Student: The target is a YbjN domain-containing protein from Pirellulaceae: MTPALDAFLRRFAELGGDVDRWEQSEPSNPTLTFPALHDSVGHISVDDNGDELTLELGTKHHTHFSGYSYEGNSGHERLLAAAHDAAAFAFDVISDRVCFTVDYIDDRCIGSSHFYLDAENATADTVRDTMIGIRGGNIRSDRYLWSSPLQPEHGEQ
The starting design is a 65-residue minibinder: MEEEVEVEIEFSFKGKGKGRETLIRILPASELLDTLDAVRDLLIEMVVERGIKVIIRIKPLPKER

The two are predicted to dock like this:
């Protein structure tokens, strides 16, 4: 559809992903959608707004791959580089290398995060723990992988 | 009804895609500075000592359900 979404799909295929699983939206709203395996994770969608790709991970989490963070001689080249990293991330997600956390106070979502399972010093998770420690309350955290929801944490006692 | 903001903190290491992590927190606007202050020293350590790029995005939270 767009050059960046085309580069996303080509990179996903190079990594061994099944590109036929991605459904393309209407041309006026360039989005790719990968079907959910579990409701707790939801589907993956990828939006191209011209400056960055935004990945929605179910209904609670999102992340960005901004062209400004990449090297290239033009905005076009930088956005293609962002698309390559976004595809690698999506492939890592469906390969169960990425853990997601959704946090609740009194059943109200107050945030989410992701981190890589093989990272010994998960950066987002460390900052998350510090922010949770500021305020008490009945905090519940759901953690999941793409193919296998983890047991929810028992937040309080 | 207090106005809320969404804070997104993105972490990335130079040179690797799998070093990119994102944290999202929804909090009352009045608590924003105290929340950031609580993680300030940790973020500084990440940037200064570990070379981690940190991007903080703050945006209004839509009020509709």
């Amino acid at each position: 559809m767009t050059p960046a979404l085309d580069a996303f799909l080509r990179r996903f295929a190079e990594l061994g992903g099944d590109v036929d699983r991605w459904e393309q939206s209407e041309p006026s709203n360039p989005t790719l959608t990968f079907p959910a395996l579990h409701d707790s994770v939801g589907h993956i969608s990828v939006d191209d707004n011209g400056d960055e790709l935004t990945l929605e991970l179910g209904t609670k989490h999102h992340t960005h791959f901004s062209g400004y963070s990449y090297e290239g001689n033009s905005g076009h080249e930088r956005l293609l580089a962002a698309a390559h990293d976004a595809a690698a991330f999506a492939f890592d997600v469906i390969s169960d290398r990425v853990c997601f956390t959704v946090d609740y106070i009194d059943d109200r979502c107050i945030g989410s995060s992701h981190f890589y399972l093989d990272a010994e010093n998960a950066t987002a998770d460390t900052v998350r723990d510090t922010m949770i420690g500021i305020r008490g309350g009945n905090i519940r955290s759901d953690r999941y992988l793409w193919s296998s929801p983890l047991q929810p944490e028992h937040g309080e006692q | 009804m207090e106005e809320e903001v969404e804070v997104e903190i993105e972490f990335s290491f130079k040179g690797k895609g799998k070093g990119r992590e994102t944290l999202i927190r929804i909090l009352p606007a009045s608590e924003l500075l105290d929340t950031l202050d609580a993680v300030r020293d940790l973020l500084i350590e990440m940037v200064v000592e570990r070379g981690i790029k940190v991007i903080i995005r703050i945006k209004p939270l839509p009020k509709e359900r």
How does it sit?

Tutor: All structures and binding outcomes here are computed predictions, not measurements. The binder's second strand pairs with a target strand, joining the backbones of T22, I24 and I26 to target H114, S112 and I110. Its helix lies against target V127, T130 and M131, and its first strand reaches target H62 and H64.

Student: On the binder, loop residue E4 forms a salt bridge with target R108, L23 contacts target S113, V127, R128 and M131, and third-strand I55 grazes target S69. Is E4G+L23M+I55V worse at binding than the start?

Tutor: No, it is predicted to be about equivalent, so the start remains the current lead. G4 and V55 make no steady contact, while M23 fills much the same hydrophobic site. That salt bridge appears dispensable.

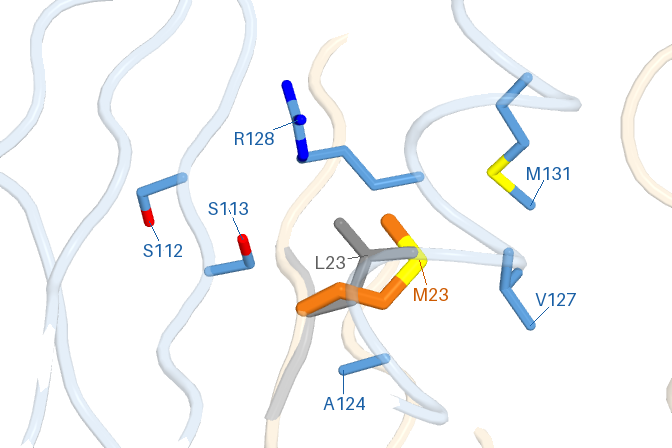
L23M beside target V127, R128 and M131, with the old side chain gray, the new one orange and target residues blue. Each close-up shows one of several predicted models, with close polar atoms joined by dashes; a bond that most other predictions lack is treated as absent in the text.

Student: First-strand F11 rests on target T123, A124 and V127. Second-strand E21 touches target F115 and hydrogen-bonds to the backbone of T123 and A124. Is F11Y+E21A likely to hurt?

Tutor: Yes, it likely hurts the modelled interaction. Y11 keeps only target A124, and alanine cannot make glutamate's hydrogen bonds. Either loss could be responsible.

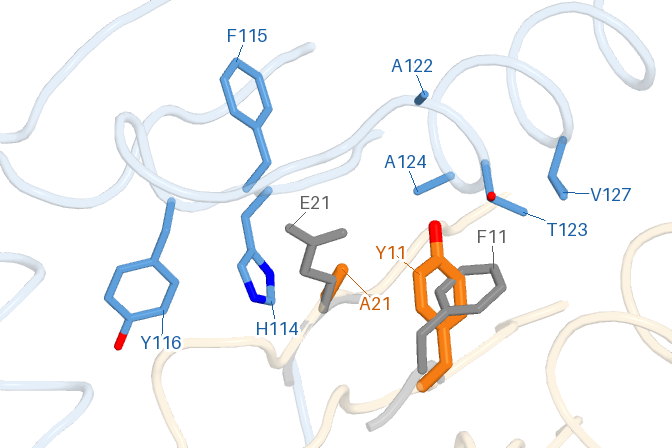
E21A and F11Y near target F115, T123 and A124.

Student: E8 hydrogen-bonds to target H62 and H64, I26 pairs with target I110, and third-strand R57 bridges to target E52. E8N+I26L+R57K: good idea or bad?

Tutor: Bad idea; predicted binding drops. N8 only brushes target H64, L26 moves to target R108 and R135, and K57 bonds to target S66. These contacts probably cannot replace the lost histidine bonds, strand pairing and salt bridge.

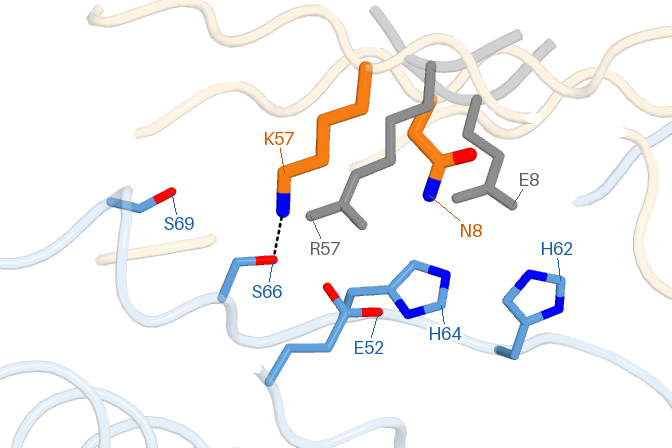
R57K and E8N near target E52, H62, H64 and S66.

Student: Helix residues T35 and V39 both touch target M131, and F11 touches target V127. Does F11M+T35I+V39W make a better or worse binder?

Tutor: A worse one, by prediction. The pose shifts, leaving M11 grazing target T126, I35 on target I134 and W39 on target T130. Tryptophan may be too bulky between the helices.

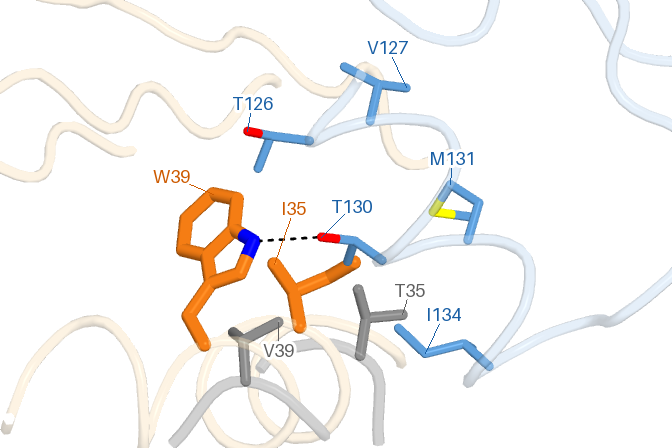
V39W and T35I beside target T130, M131 and I134.

Student: V39 covers target V127, T130 and M131, and L42, a turn along, meets target T126 and V127. Is V39I+L42E worse than the current lead?

Tutor: No, predicted binding is comparable, and the lead stays. I39 keeps valine's partners, while E42 retains target V127 and hydrogen-bonds to T130. That nearby hydroxyl may make a polar residue tolerable.

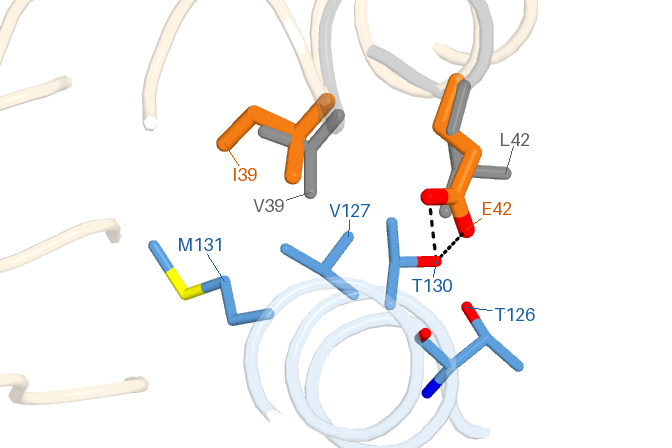
V39I and L42E beside target T126, V127 and T130.

Student: T22 lies against target H61 and hydrogen-bonds to T63, while third-strand K53 skims target S69. Could you tell me whether T22Q+K53E is likely to hurt?

Tutor: No, it is expected to help, and becomes the current lead. Q22 keeps the strand pairing and bonds to target H62's backbone, perhaps thanks to its longer reach. E53 still only skims. Binder E10 also gains bonds to target H62 and H64, so the benefit may be partly indirect.

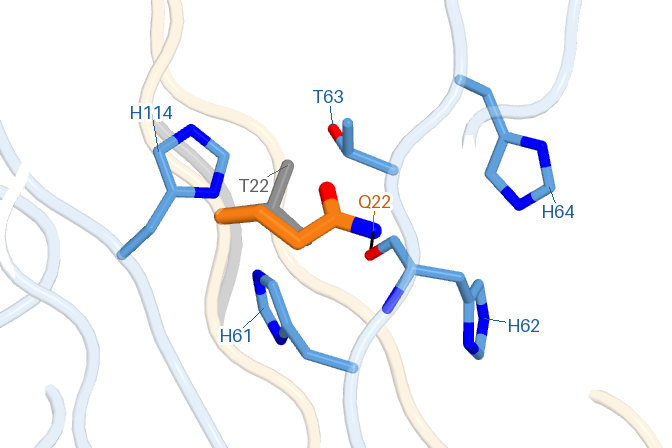
T22Q among target H61, H62, T63 and H114.

Student: In the binder's loop, K18 brushes target A119 through T123, and R20 contacts target F65, Y70 and H114. Second-strand L27 has no steady partner. K18F+R20I+L27W: good idea or bad?

Tutor: Bad idea; computed binding falls. F18 finds little to touch, and I20 loses the hydrogen bond to target Y70. W27 reaches target M131 and R135, but binder V39 loses M131, so the added bulk may just trade contacts.

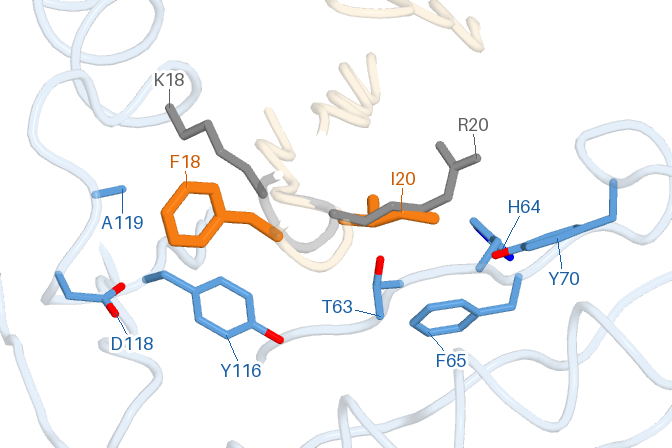
R20I and K18F near target F65, Y70 and A119.

Student: L23 sits among target S113, V127, R128 and M131, and helix residue M46 covers target T123 and V127. Better or worse with L23I+M46E?

Tutor: Far worse in the prediction. I23 loses target M131, and E46 bonds to target T123 but leaves V127. Branching near the backbone at 23, or charge beside a hydrophobic surface at 46, could spoil the fit.

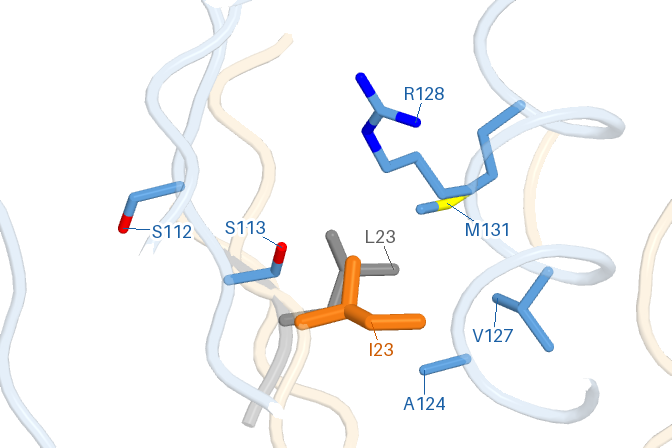
L23I among target S113, A124, V127 and M131.

Student: Q22 bonds to target H62, L42 touches target T126 and V127, and E53 skims target S69. Is Q22T+L42E+E53K worse than the current lead?

Tutor: Yes, it is predicted to be worse. T22 bonds to target T63 again, K53 still skims, and binder E10 loses its histidine bonds. E42, bonding to target T126 and T130, is tolerated in the earlier design, so the reversions seem the likelier cause.

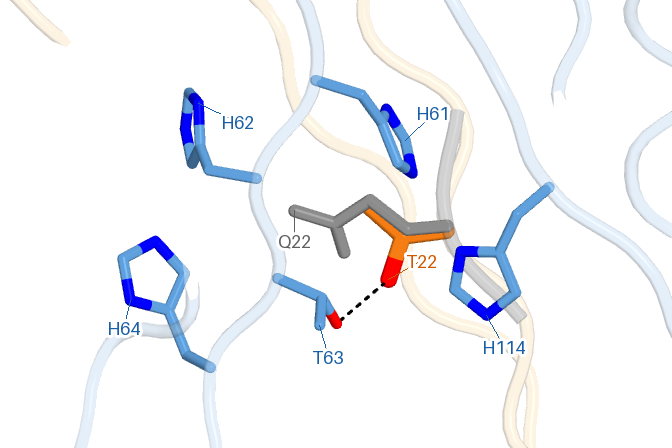
Q22T beside target H61, H62 and T63.

Student: E8 now bonds to target H62, and F11 touches target M131. Second-strand R25 bridges to target D103 but lies near target R128. Is E8Q+F11M+R25P likely to hurt?

Tutor: No, the prediction is that it helps, making this the current lead. Q8 hardly reaches target H62, M11 contacts target V127 and M131, and P25 also meets M131. Relieving repulsion between the arginines may outweigh the lost bridge, though no mutation is tested alone.

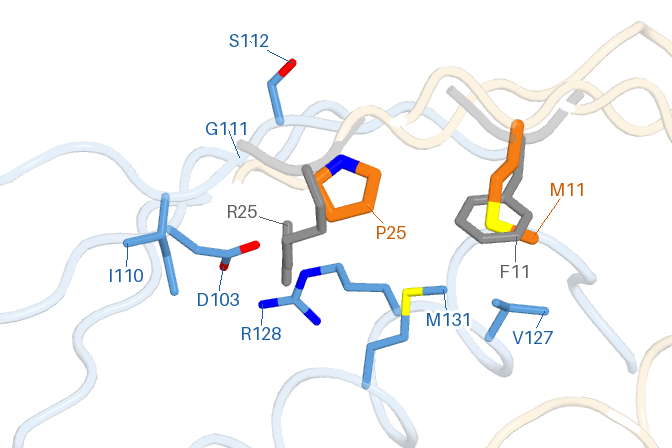
R25P and F11M near target D103, V127, R128 and M131.

Student: First-strand E6 bridges to target R108, E10 bonds to target H62 and H64, and R57 engages target E52, H64, S66 and Y68. E6Q+E10N+R57L: good idea or bad?

Tutor: Bad idea; expected affinity drops. Q6 and L57 lose steady contact, and N10 only grazes target H64. This polar face seems to need side chains with suitable charge and reach.

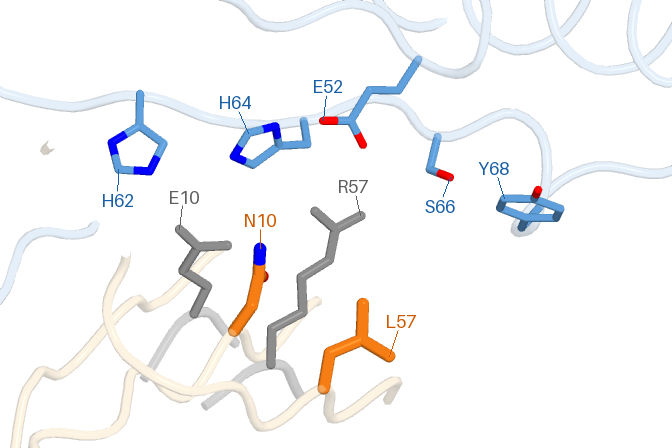
R57L and E10N near target E52, H62 and H64.

Student: L27 brushes target R135, and helix residue E31 forms a salt bridge with it. Does L27V+E31I make a better or worse binder?

Tutor: A worse one, as modelled. Both new side chains make only glancing contact with that arginine, suggesting the lost charge pair matters.

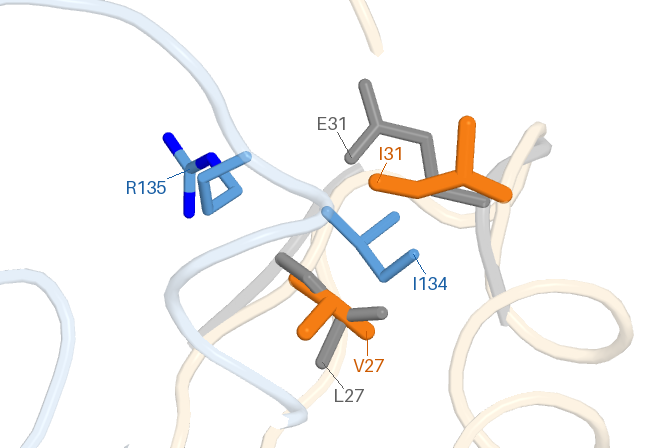
E31I and L27V beside target I134 and R135.

Student: P25 touches target M131, and M46 covers target T123 and V127. Is P25Q+M46Y worse than the current lead?

Tutor: No, it is predicted to be better and takes over. Q25 reaches target M131 and I132, while Y46 keeps methionine's partners. Binder L23 gains target A124 and M131, although M11 loses its packing. Glutamine may suit a strand better than proline, and tyrosine may cover the helix more fully; their effects cannot be separated.

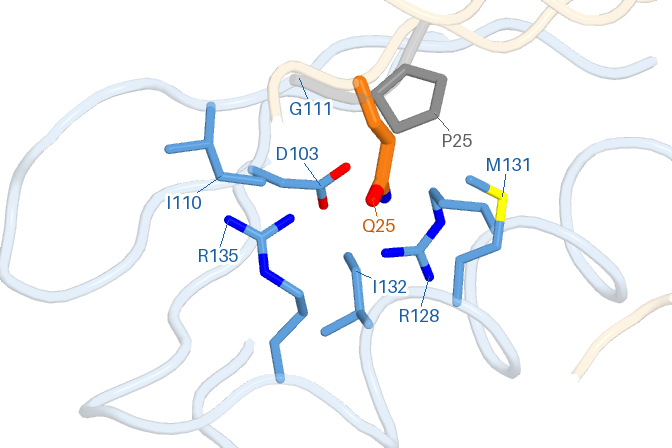
P25Q beside target R128, M131 and I132.

Student: E6 bridges to target R108, and I24 lies against target H61 and H62. Could you say whether E6M+I24T is likely to hurt?

Tutor: Yes, it is expected to hurt. M6 has no steady partner, and T24 keeps its backbone pairing but leaves the histidines. Threonine may be too small and polar to cover their rings, and the lost bridge may contribute.

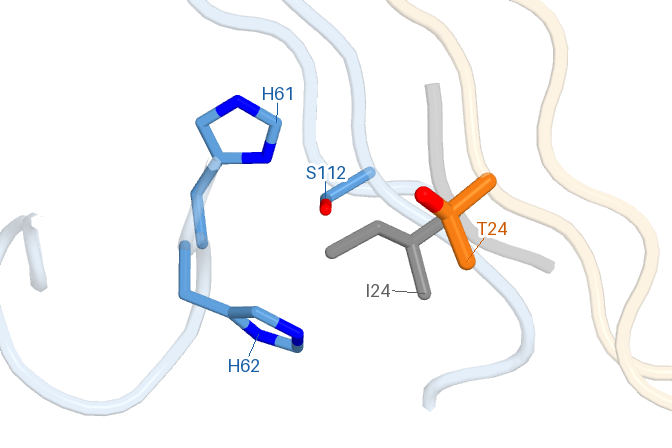
I24T beside target H61, H62 and S112.

Student: First-strand K14 grazes target D85, while E21 bonds to the backbone of target Y116, T123 and A124. K14Q+E21K: good idea or bad?

Tutor: Bad idea; predicted binding drops sharply. Q14 bonds to target S69, but K21 merely rests on target A124. Lysine cannot accept hydrogen bonds as glutamate does, an explanation that also fits the design with alanine here.

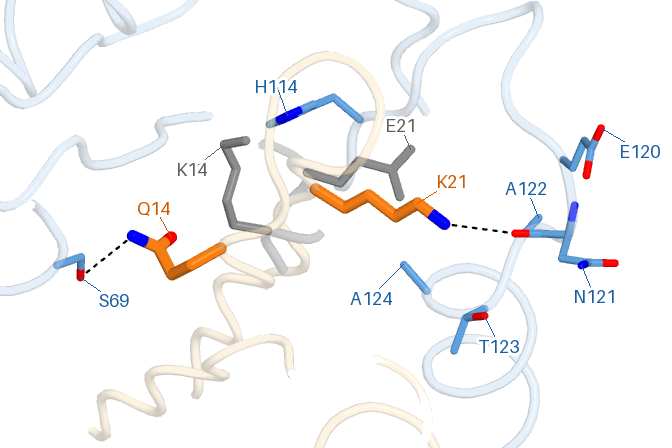
E21K and K14Q near target S69, T123 and A124.

Student: First-strand I9 brushes target M131, E10 holds target H62 and H64, and E53 now bonds to target S69. Better or worse with I9M+E10F+E53H?

Tutor: A far worse binder, by prediction. M9 settles on target M131, but F10 only skims target T63 and H64, and H53 loses contact. The extra packing apparently cannot repay the missing hydrogen bonds.

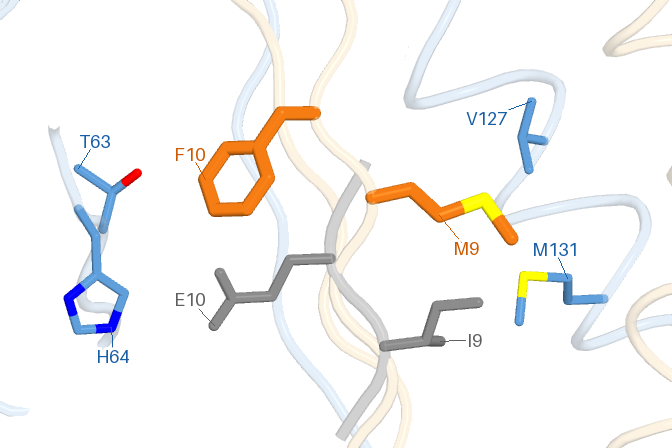
E10F and I9M near target T63, H64 and M131, with the old binder laid onto the new pose.

Student: I26 pairs with target I110 and bonds through its backbone to target R135, and E53 bonds to target S69. Is I26M+E53Q worse than the current lead?

Tutor: No, it is computed to be about equivalent, so the lead stands. M26 keeps those contacts and Q53 bonds to target S69's backbone. Charge at 53 seems unnecessary.

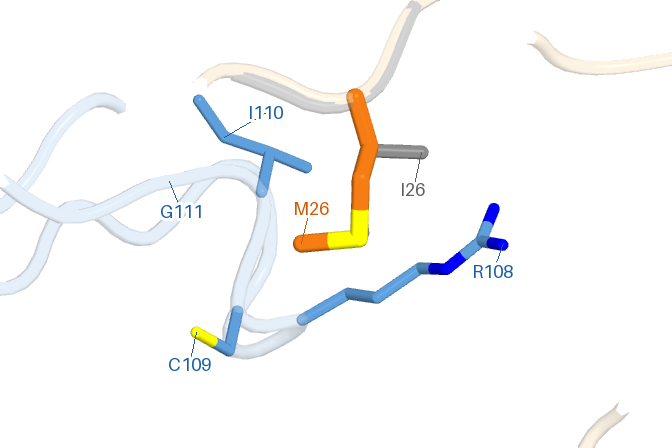
I26M beside target R108, I110 and G111.

Student: E10 bonds to target H62 and H64, and L23 nestles among target A124, V127, R128 and M131. Is E10N+L23F likely to hurt?

Tutor: Yes, it is predicted to hurt badly. N10 has no steady contact, while F23 adds target S113 and I132 but loses A124. Binder F13 also leaves target A124 and V127. Asparagine is probably too short, and the new ring may crowd the site.

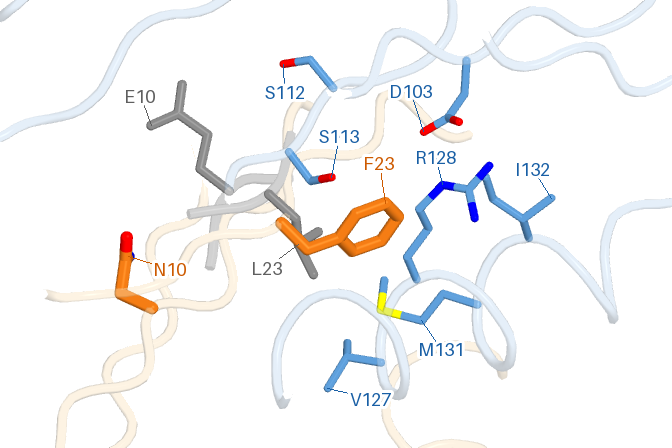
L23F and E10N, with target S113, V127, M131 and I132.

Student: K18 skims target E120 and N121, and L42 touches target T126 and V127. K18E+L42I: good idea or bad?

Tutor: Neither, really. Predicted binding holds steady, and the lead is unchanged. E18 stays peripheral and I42 shifts to target T130, suggesting both positions have some latitude.

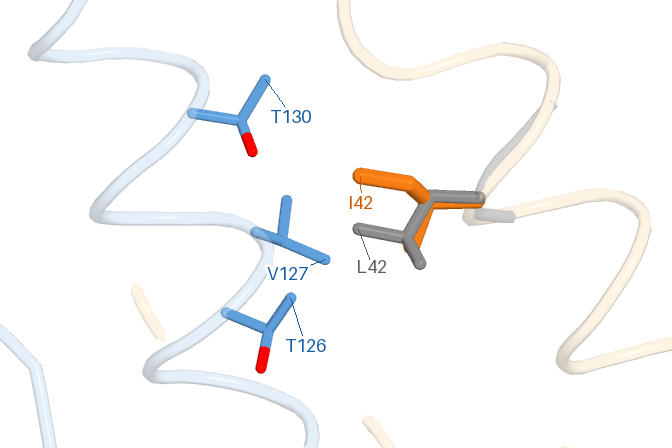
L42I beside target T126, V127 and T130.

Student: Which design is best overall?

Tutor: The one carrying E8Q+F11M+T22Q+R25Q+M46Y+K53E relative to the start: MEEEVEVQIEMSFKGKGKGREQLIQILPASELLDTLDAVRDLLIEYVVERGIEVIIRIKPLPKER
It is predicted to bind far better than the starting design, with a confidently modelled interface.

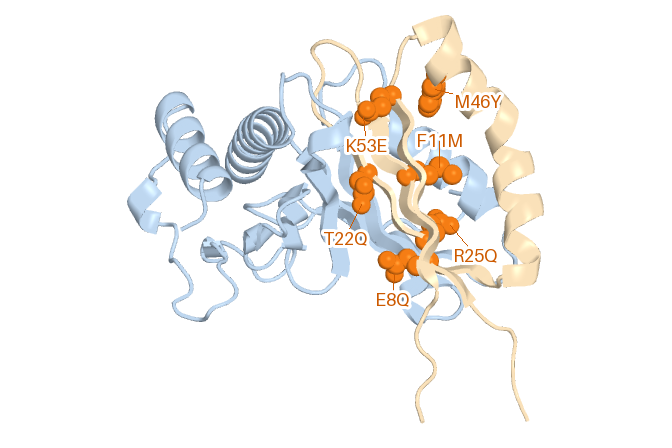
The final complex, with the target pale blue, the binder pale orange and side chains that differ from the start as orange spheres.

Student: What does this target want from a binder?

Tutor: The predictions favor a strand paired with target I110, S112 and H114, carrying glutamine at 22, leucine at 23 and a hydrophobic residue like isoleucine at 24. They favor an uncharged residue at 25, near target R128, with binder F13, a modestly sized residue at 39 and Y46 covering the target helix around V127.

Around that core, they favor binder E10 for target H62 and H64, E21 for the target backbone, and R20 for target Y70. Binder E6, E31 and R57 supply opposite charges to target R108, R135 and E52.

Because the mutations come in groups, individual roles remain inferences. Still, the predictions argue against replacing E10 or E21, stripping those salt bridges, or placing isoleucine or phenylalanine at 23, tryptophan at 39 or glutamate at 46.